Our target is a thioredoxin family protein from Bacteria candidate phyla.

Here is its sequence: MVTKERFLQGMTFQQYLDQMGTNKEKFMEFLREVKIRPEDREALKKLGKKLNVLVITEDWCGDALYNVPVFAKLVEGNPNVEMRVFLRDKNPDLMDQYLNQGIYRSIPVFAFFDEHMNEIARFIERPPKVTEVVEKKMLEVRRALRTEHLEEWRQAVVDEVRGLLKA

And here is the starting minibinder: HKYSLNELFQIVLEFAKYSSRYREAFLKKAKGQPKALAVAEAVFNGDLDDDDADDLFLSYFSEDNEEGSSFMISFLIFALSV

Here is the predicted structure of the unmutated complex.
């Protein structure tokens, strides 16, 4: 549960930008480059109700580097949307409520609330379609390792067993 | 071989730079290996540009370094299964 008081402790988007260290120049470049279709921005305005958006992120995260600018531009200039940003590593009480698959502290998180702080929706890390592409690529990497570097694969199995047995 | 070990390791670097899940899995596996941990922290938590980060990563996590390649292969086999 996230109270309105806790939500309002977060940084505004400008405050987040001001404290960024890692990736700041590339983040600002992406922020300038994002183009939001008018119909997409209008669809958000047509919700017609207050929307509180809790963002959990870190400046070193590549998914956040690509995804946070899109959301920021989508809601830019919308008086019904209030966004508050929290650093993952400084806010475990919040991060632990938005674990990916119940175990991963995956970011960025966008948690969407009505004006009464009832949670409407959540977006964790990346769109499902993008997740599918990433997982397929990792399976290809593992397959290539197994089929093209089998001796190294086998030695890694032996090394793992020895490590577990402290031998 | 269609892929060298270094090419596979570079793909892992890209995932760990951009995915907090893979980054944390990588750092967790590195905790018991001081050299691997030092390099990983410098690559993932530092202010290096992409070329410098790639060079630093492959200075240790490369097919020419037995310790680094063993770490990477073990990571690919065991640490990415959930």
């Amino acid at each position: 549960m996230v109270t309105k008081e806790r939500f309002l402790q977060g940084m505004t988007f400008q405050q987040y930008l001001d404290q960024m260290g890692t990736n700041k120049e590339k983040f600002m470049e992406f922020l300038r480059e994002v183009k939001i279709r008018p119909e997409d921005r209008e669809a958000l305005k047509k919700l017609g109700k207050k929307l509180n958006v809790l963002v959990i992120t870190e400046d070193w995260c590549g998914d956040a580097l690509y995804n946070v600018p899109v959301f920021a531009k989508l809601v830019e200039g919308n008086p019904n949307v209030e966004m508050r940003v929290f650093l993952r590593d400084k806010n475990p009480d919040l991060m632990d409520q938005y674990l990916n698959q119940g175990i991963y502290r995956s970011i960025p998180v966008f948690a969407f609330f009505d004006e009464h702080m009832n949670e409407i929706a959540r977006f964790i890390e990346r769109p499902p379609k993008v997740t599918e592409v990433v997982e397929k690529k990792m399976l290809e990497v593992r397959r290539a390792l197994r089929t093209e570097h089998l001796e190294e694969w086998r030695q890694a199995v032996v090394d793992e067993v020895r490590g577990l047995l402290k031998a | 071989h269609k892929y060298s070990l270094n090419e596979l390791f570079q793909i892992v670097l890209e995932f760990a730079k951009y995915s907090s899940r893979y980054r944390e899995a990588f750092l967790k596996k590195a905790k018991g290996q001081p050299k691997a941990l030092a390099v990983a922290e410098a690559v993932f938590n530092g202010d290096l540009d992409d070329d410098d980060a790639d060079d630093l990563f492959l200075s240790y996590f490369s097919e020419d370094n037995e310790e680094g390649s063993s770490f990477m292969i073990s990571f690919l086999i065991f640490a990415l299964s959930v």

Every structure and outcome here is a computed prediction, not a laboratory measurement.

We begin with three binder mutations, p.Tyr18Arg, p.Val43Ile and p.Phe78Tyr. Against the starting design, our first incumbent, this variant ties on predicted affinity. In helix 1, arginine keeps tyrosine's backbone hydrogen bond to target Asp63 and still meets target Tyr66. Binder position 43 stays out of contact, while position 78 lets go of target Val157 and Glu160. We keep none of the three.

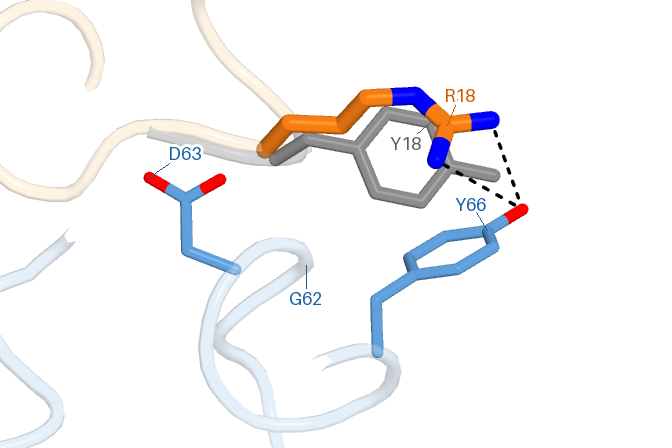
Here is p.Tyr18Arg, old side chain gray and new orange, with target Gly62, Asp63 and Tyr66 in blue. Throughout, dashed lines are the polar contacts of just the one model drawn; the text goes by what most predictions agree on, which may be fewer bonds.

The next step combines p.Arg23Tyr, p.Ile73Tyr and p.Val82Trp. The computed verdict: destabilizing for binding. In the incumbent, Arg23 rests on target Trp60, and Ile73, in helix 5, fits against target Leu145, Glu152 and Ala156. Aromatic rings may be too bulky there, but the variant cannot be placed reliably, and no single mutation can be blamed.

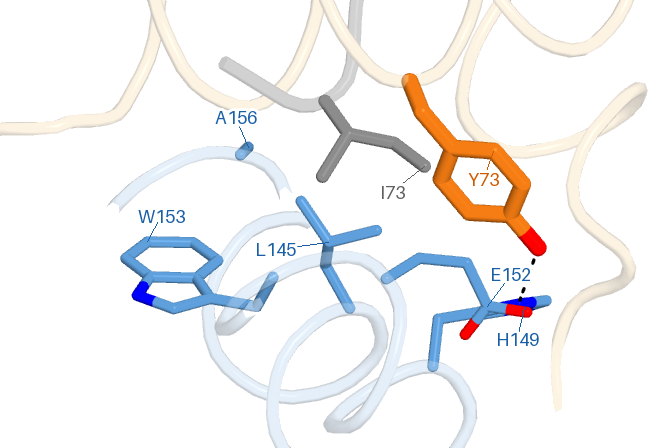
This is p.Ile73Tyr, near target Leu145, Glu152 and Ala156.

With p.Leu76Tyr, p.Ile77Thr and p.Val82Met, modelled affinity probably sinks below the incumbent's. Binder Leu76 normally covers target Val141 and Leu145, and binder Ile77 meets target Trp153. More polar replacements may suit this greasy patch poorly, though we have no trustworthy structure to check.

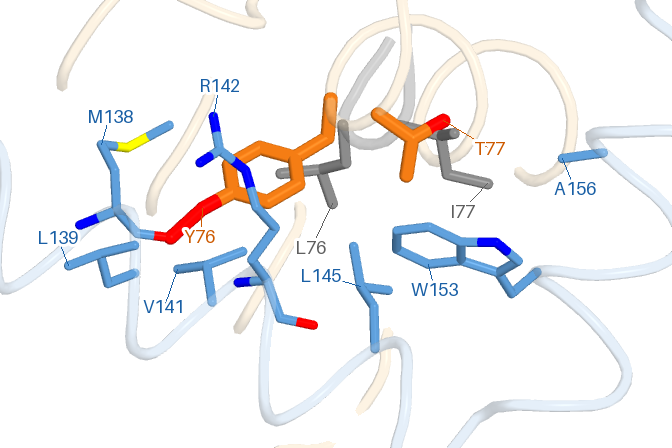
We see p.Leu76Tyr and p.Ile77Thr, with target Val141, Leu145 and Trp153.

Now take p.Arg21Ile alone. In the prediction, it seems to bind less strongly than the incumbent. The arginine, in helix 2, lies against target Tyr104. A short, branched side chain perhaps cannot do the same, but the variant's placement is too uncertain to tell.

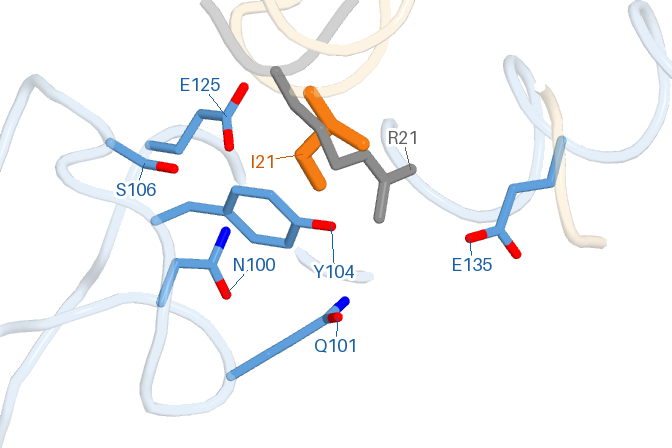
This view shows p.Arg21Ile, with target Tyr104, Glu125 and Glu135.

Along the same helix comes p.Glu24Asp, predicted to be a strongly affinity-enhancing change. Both acids form a salt bridge with target Arg88, but aspartate is one methylene shorter. Binder Ser20 gains a hydrogen bond to the backbone of target Arg105, so the shorter link may seat helix 2 better, even though binder Arg23 now sits near the like charge of target Arg88. This becomes the incumbent.

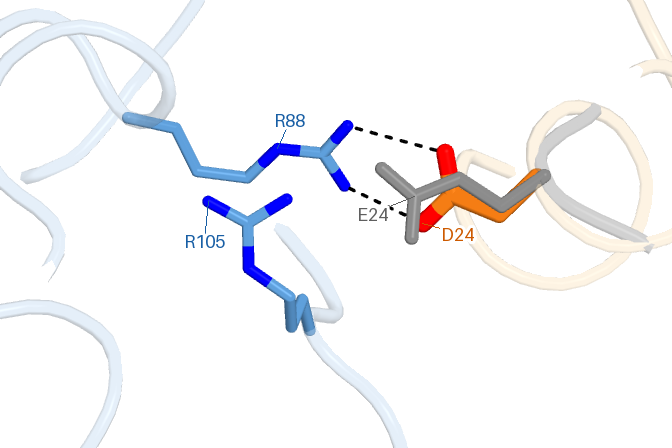
Here is p.Glu24Asp, beside target Arg88 and Arg105.

Next we have p.His1Lys, p.Phe15Glu and p.Leu48Phe. Against the incumbent, this variant wins on predicted affinity. In helix 1, Glu15 still touches target Val134 and Met138, as phenylalanine does, and adds a salt bridge to target Arg126. Loop position 48, previously without a lasting contact, now lays a ring against target Gly62, Leu65 and Tyr66, and its backbone hydrogen-bonds to target Asn23. Binder Lys1 only grazes the surface. This step cannot divide the credit, and all three go forward.

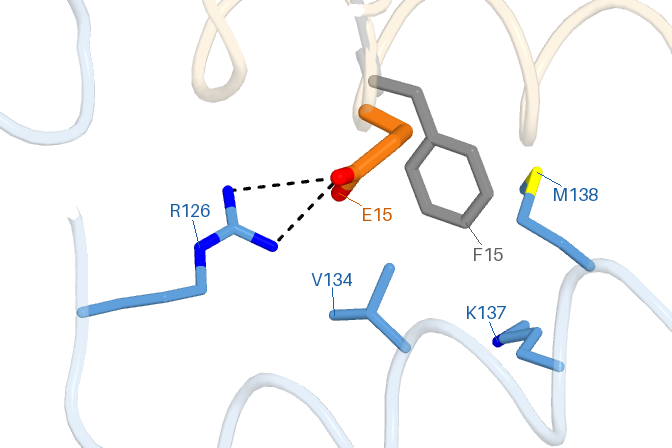
We see p.Phe15Glu, with target Arg126, Val134, Lys137 and Met138.

Then come p.Ser20Phe, p.Asp24Glu and p.Lys29Tyr, all in helix 2. The computed verdict: severely destabilizing for binding. Phenylalanine has no hydroxyl, and serine's hydrogen bonds to the backbone of target Arg105 and Ile107 disappear. Binder positions 24 and 29 lose their salt bridges to target Arg88 and Glu160, respectively. Giving up the aspartate likely explains part of the drop.

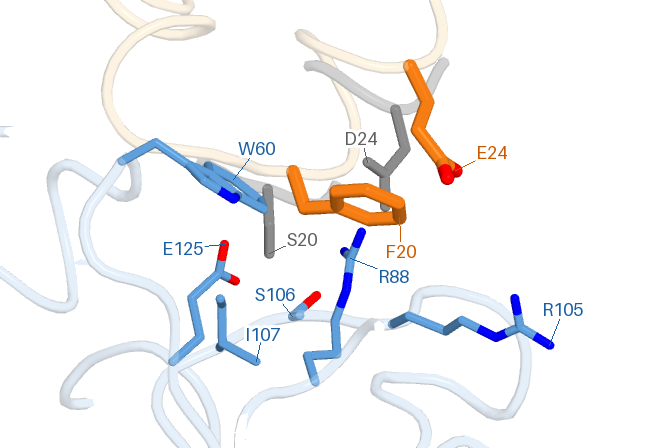
These are p.Ser20Phe and p.Asp24Glu, with target Trp60, Arg88, Arg105 and Ile107.

With p.Arg23Met, expected affinity probably falls below the incumbent's. Methionine keeps the contact with target Trp60 and removes the like charge beside target Arg88, which sounds helpful. Some distant contacts are lost, but the local chemistry does not explain the result.

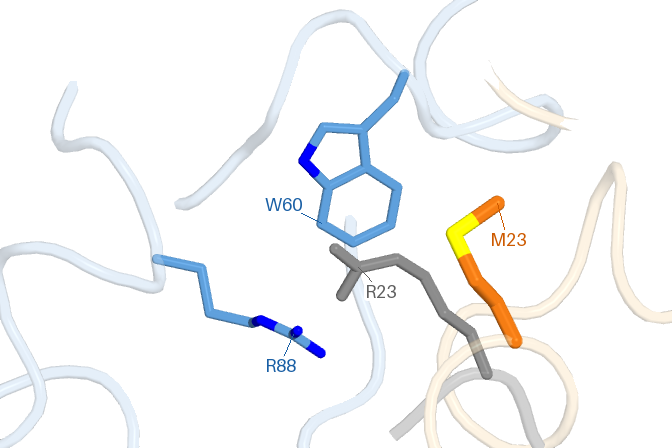
Here is p.Arg23Met, with target Trp60 and Arg88.

What about p.Ile77Val? As modelled, it seems to bind about as strongly as the incumbent. Valine is smaller but still branched and nonpolar, and it keeps the contact with target Trp153 while also touching target Ala156. Isoleucine stays.

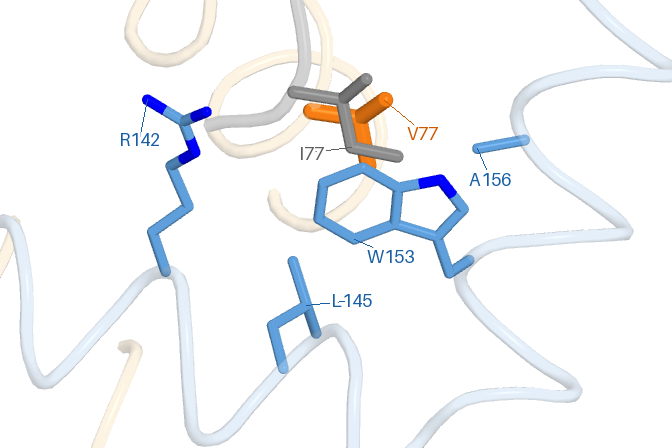
This is p.Ile77Val, near target Trp153 and Ala156.

The loop mutation p.Gly32Glu is predicted to be an affinity-reducing change. Neither residue makes a consistent contact with the target, so the interface offers no direct explanation. Possibly the loop needs glycine's backbone freedom.

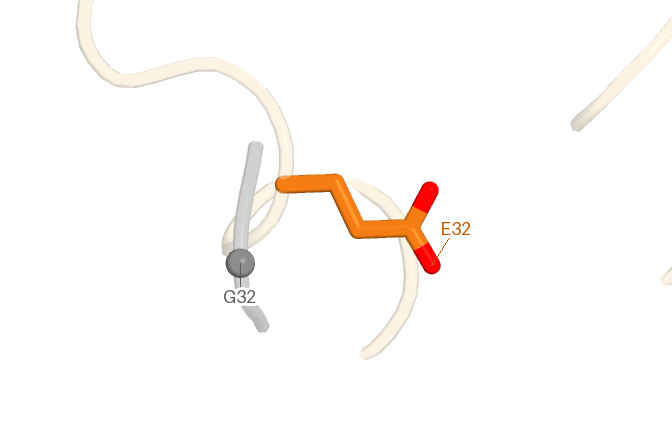
We see p.Gly32Glu, with no target residue near enough to draw.

Back in helix 1, p.Leu8Trp loses to the incumbent on computed affinity. Leucine nestles among target Val141, Ala144 and Leu145. Tryptophan trades the last of these for target Glu140, and binder Tyr3 loses its backbone hydrogen bond to target Glu148. The large ring may be nudging this end of the binder out of place.

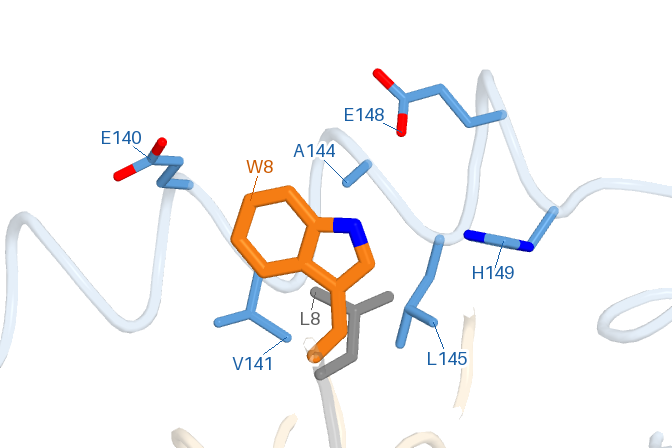
Here is p.Leu8Trp, with target Glu140, Val141, Ala144 and Leu145.

The next step is p.Ser81Pro, in the binder's tail. The predicted verdict: stabilizing for binding. Serine merely brushes target Arg142, whereas proline sits against target Tyr104 and makes a backbone hydrogen bond to it. Binder Arg21 also gains a salt bridge to target Glu135, and binder Tyr22 reaches target Val134. Proline's rigid ring plausibly holds the tail in a useful shape. We carry it forward.

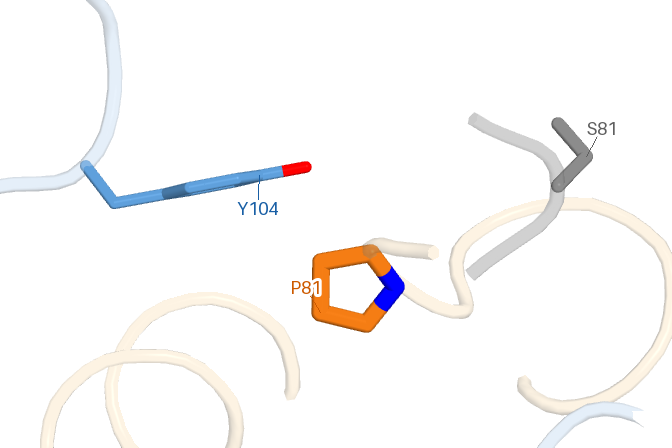
This is p.Ser81Pro beside target Tyr104, with the old binder laid onto the new pose.

With p.Leu76Val, modelled affinity probably stays level with the incumbent's. Valine preserves the packing against target Val141 and Leu145 and the backbone hydrogen bond to target Arg142. A smaller aliphatic residue appears sufficient, but we retain leucine.

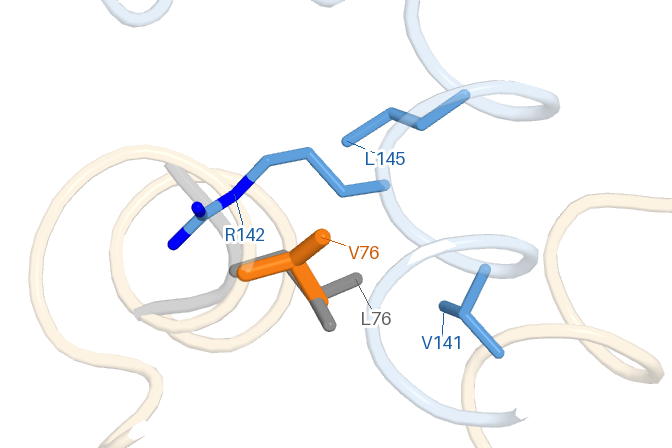
We see p.Leu76Val, with target Val141, Arg142 and Leu145.

Now p.Lys1His restores the original first residue, and the variant seems, by prediction, to bind about as strongly as the incumbent. Either side chain only skims target Glu148. Lysine stays, though the earlier three-mutation gain now looks attributable to binder position 15, 48 or both.

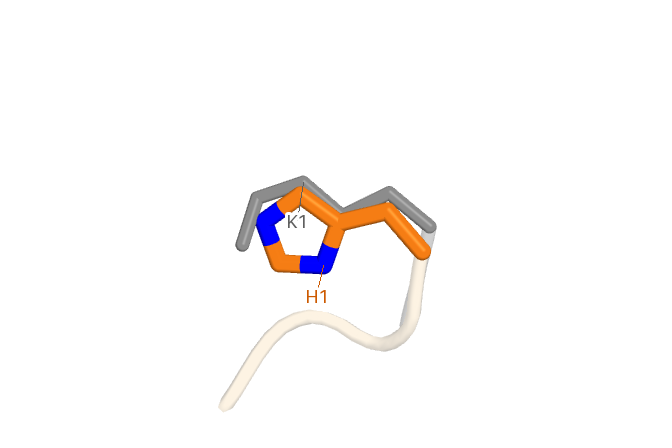
Here is p.Lys1His, with no target residue in drawing range.

Together, p.Lys1His, p.Tyr18Ala and p.Ala79His are computed to be an affinity-neutral change. Binder His1 now engages target Glu148 and His149, while position 79 remains out of contact. Alanine at 18 gives up the ring's packing against target Gly62 and Tyr66 yet keeps the backbone hydrogen bond to target Asp63, which may matter more. The incumbent stands.

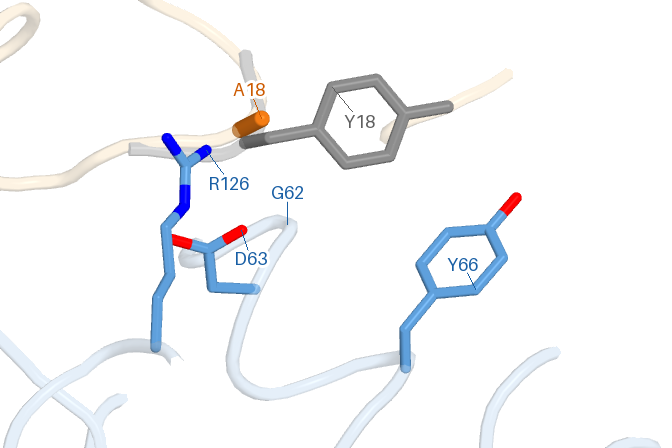
This is p.Tyr18Ala, with target Gly62, Asp63 and Tyr66.

We turn to p.Glu15Met, which loses to the incumbent on predicted affinity. Methionine still lies against target Val134 and Met138 but cannot form the salt bridge to target Arg126. Nor can the original phenylalanine, so we can infer that the negative charge adds something beyond packing.

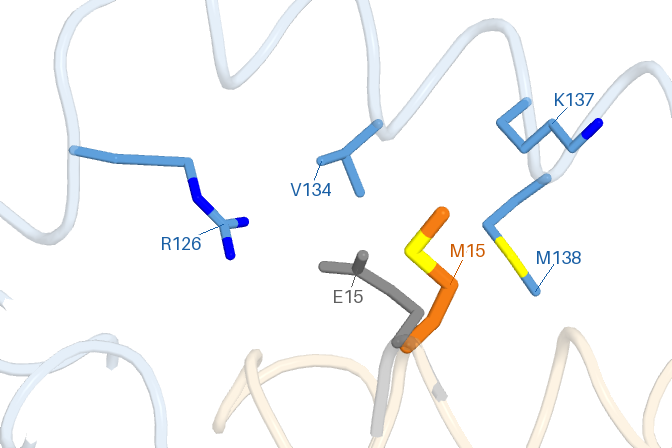
We see p.Glu15Met, beside target Arg126, Val134, Lys137 and Met138.

Another step joins p.Lys1His, p.Tyr18Ser and p.Gly46Ser. The modelled verdict: neutral for binding. Binder positions 1 and 46 hardly reach the target before or after, and serine at 18 keeps the backbone bond to target Asp63. Again the ring looks dispensable, although it is never replaced in isolation. Nothing goes forward.

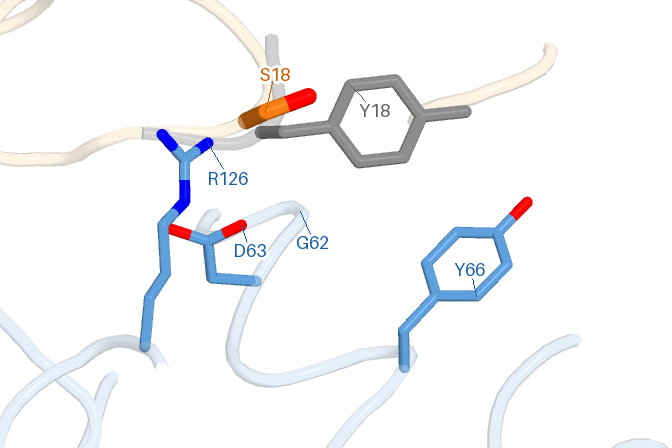
Here is p.Tyr18Ser, with target Gly62, Asp63 and Tyr66.

With p.Lys2Leu, expected affinity probably remains level with the incumbent's. Both side chains lean on target Glu148 from the binder's opening loop. Lysine makes no salt bridge there, which may be why its charge is not missed. The incumbent is unchanged.

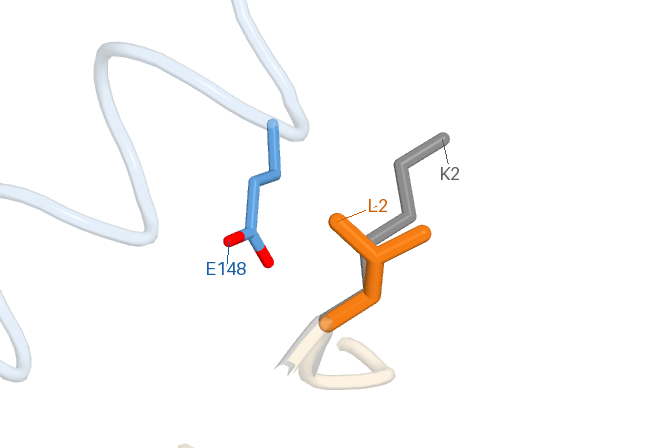
This is p.Lys2Leu, next to target Glu148.

Our best design therefore carries p.His1Lys, p.Phe15Glu, p.Glu24Asp, p.Leu48Phe and p.Ser81Pro. It is predicted to bind far better than the start, with a confidently modelled interface.

Here is its sequence: KKYSLNELFQIVLEEAKYSSRYRDAFLKKAKGQPKALAVAEAVFNGDFDDDDADDLFLSYFSEDNEEGSSFMISFLIFALPV

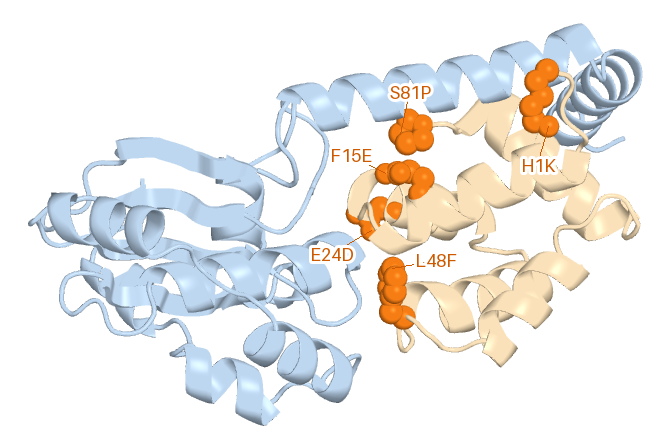
The whole complex shows the target in pale blue and the binder in pale orange, with side chains changed from the start as orange spheres.

So what does this target want? The predictions favor acids facing two of its arginines: a short aspartate at binder position 24 for target Arg88, and glutamate at 15 for target Arg126. They favor proline at 81 and arginine at 21 against target Tyr104, and arginine at 23 against target Trp60. Serine at 20, bonding to the target's backbone, and phenylalanine at 48, on target Leu65 and Tyr66, also look useful, though that evidence comes from combined mutations.

Along the target's nonpolar patch of Val141, Leu145 and Trp153, the predictions favor aliphatic side chains at binder positions 8, 73, 76 and 77, with valine tolerated at the last two. Binder positions 1, 2 and 18 appear forgiving. The predictions argue against tryptophan at 8, methionine at 15 or 23, isoleucine at 21 and glutamate at 32, and, less certainly, against bulky or polar residues on the contact face of helix 5.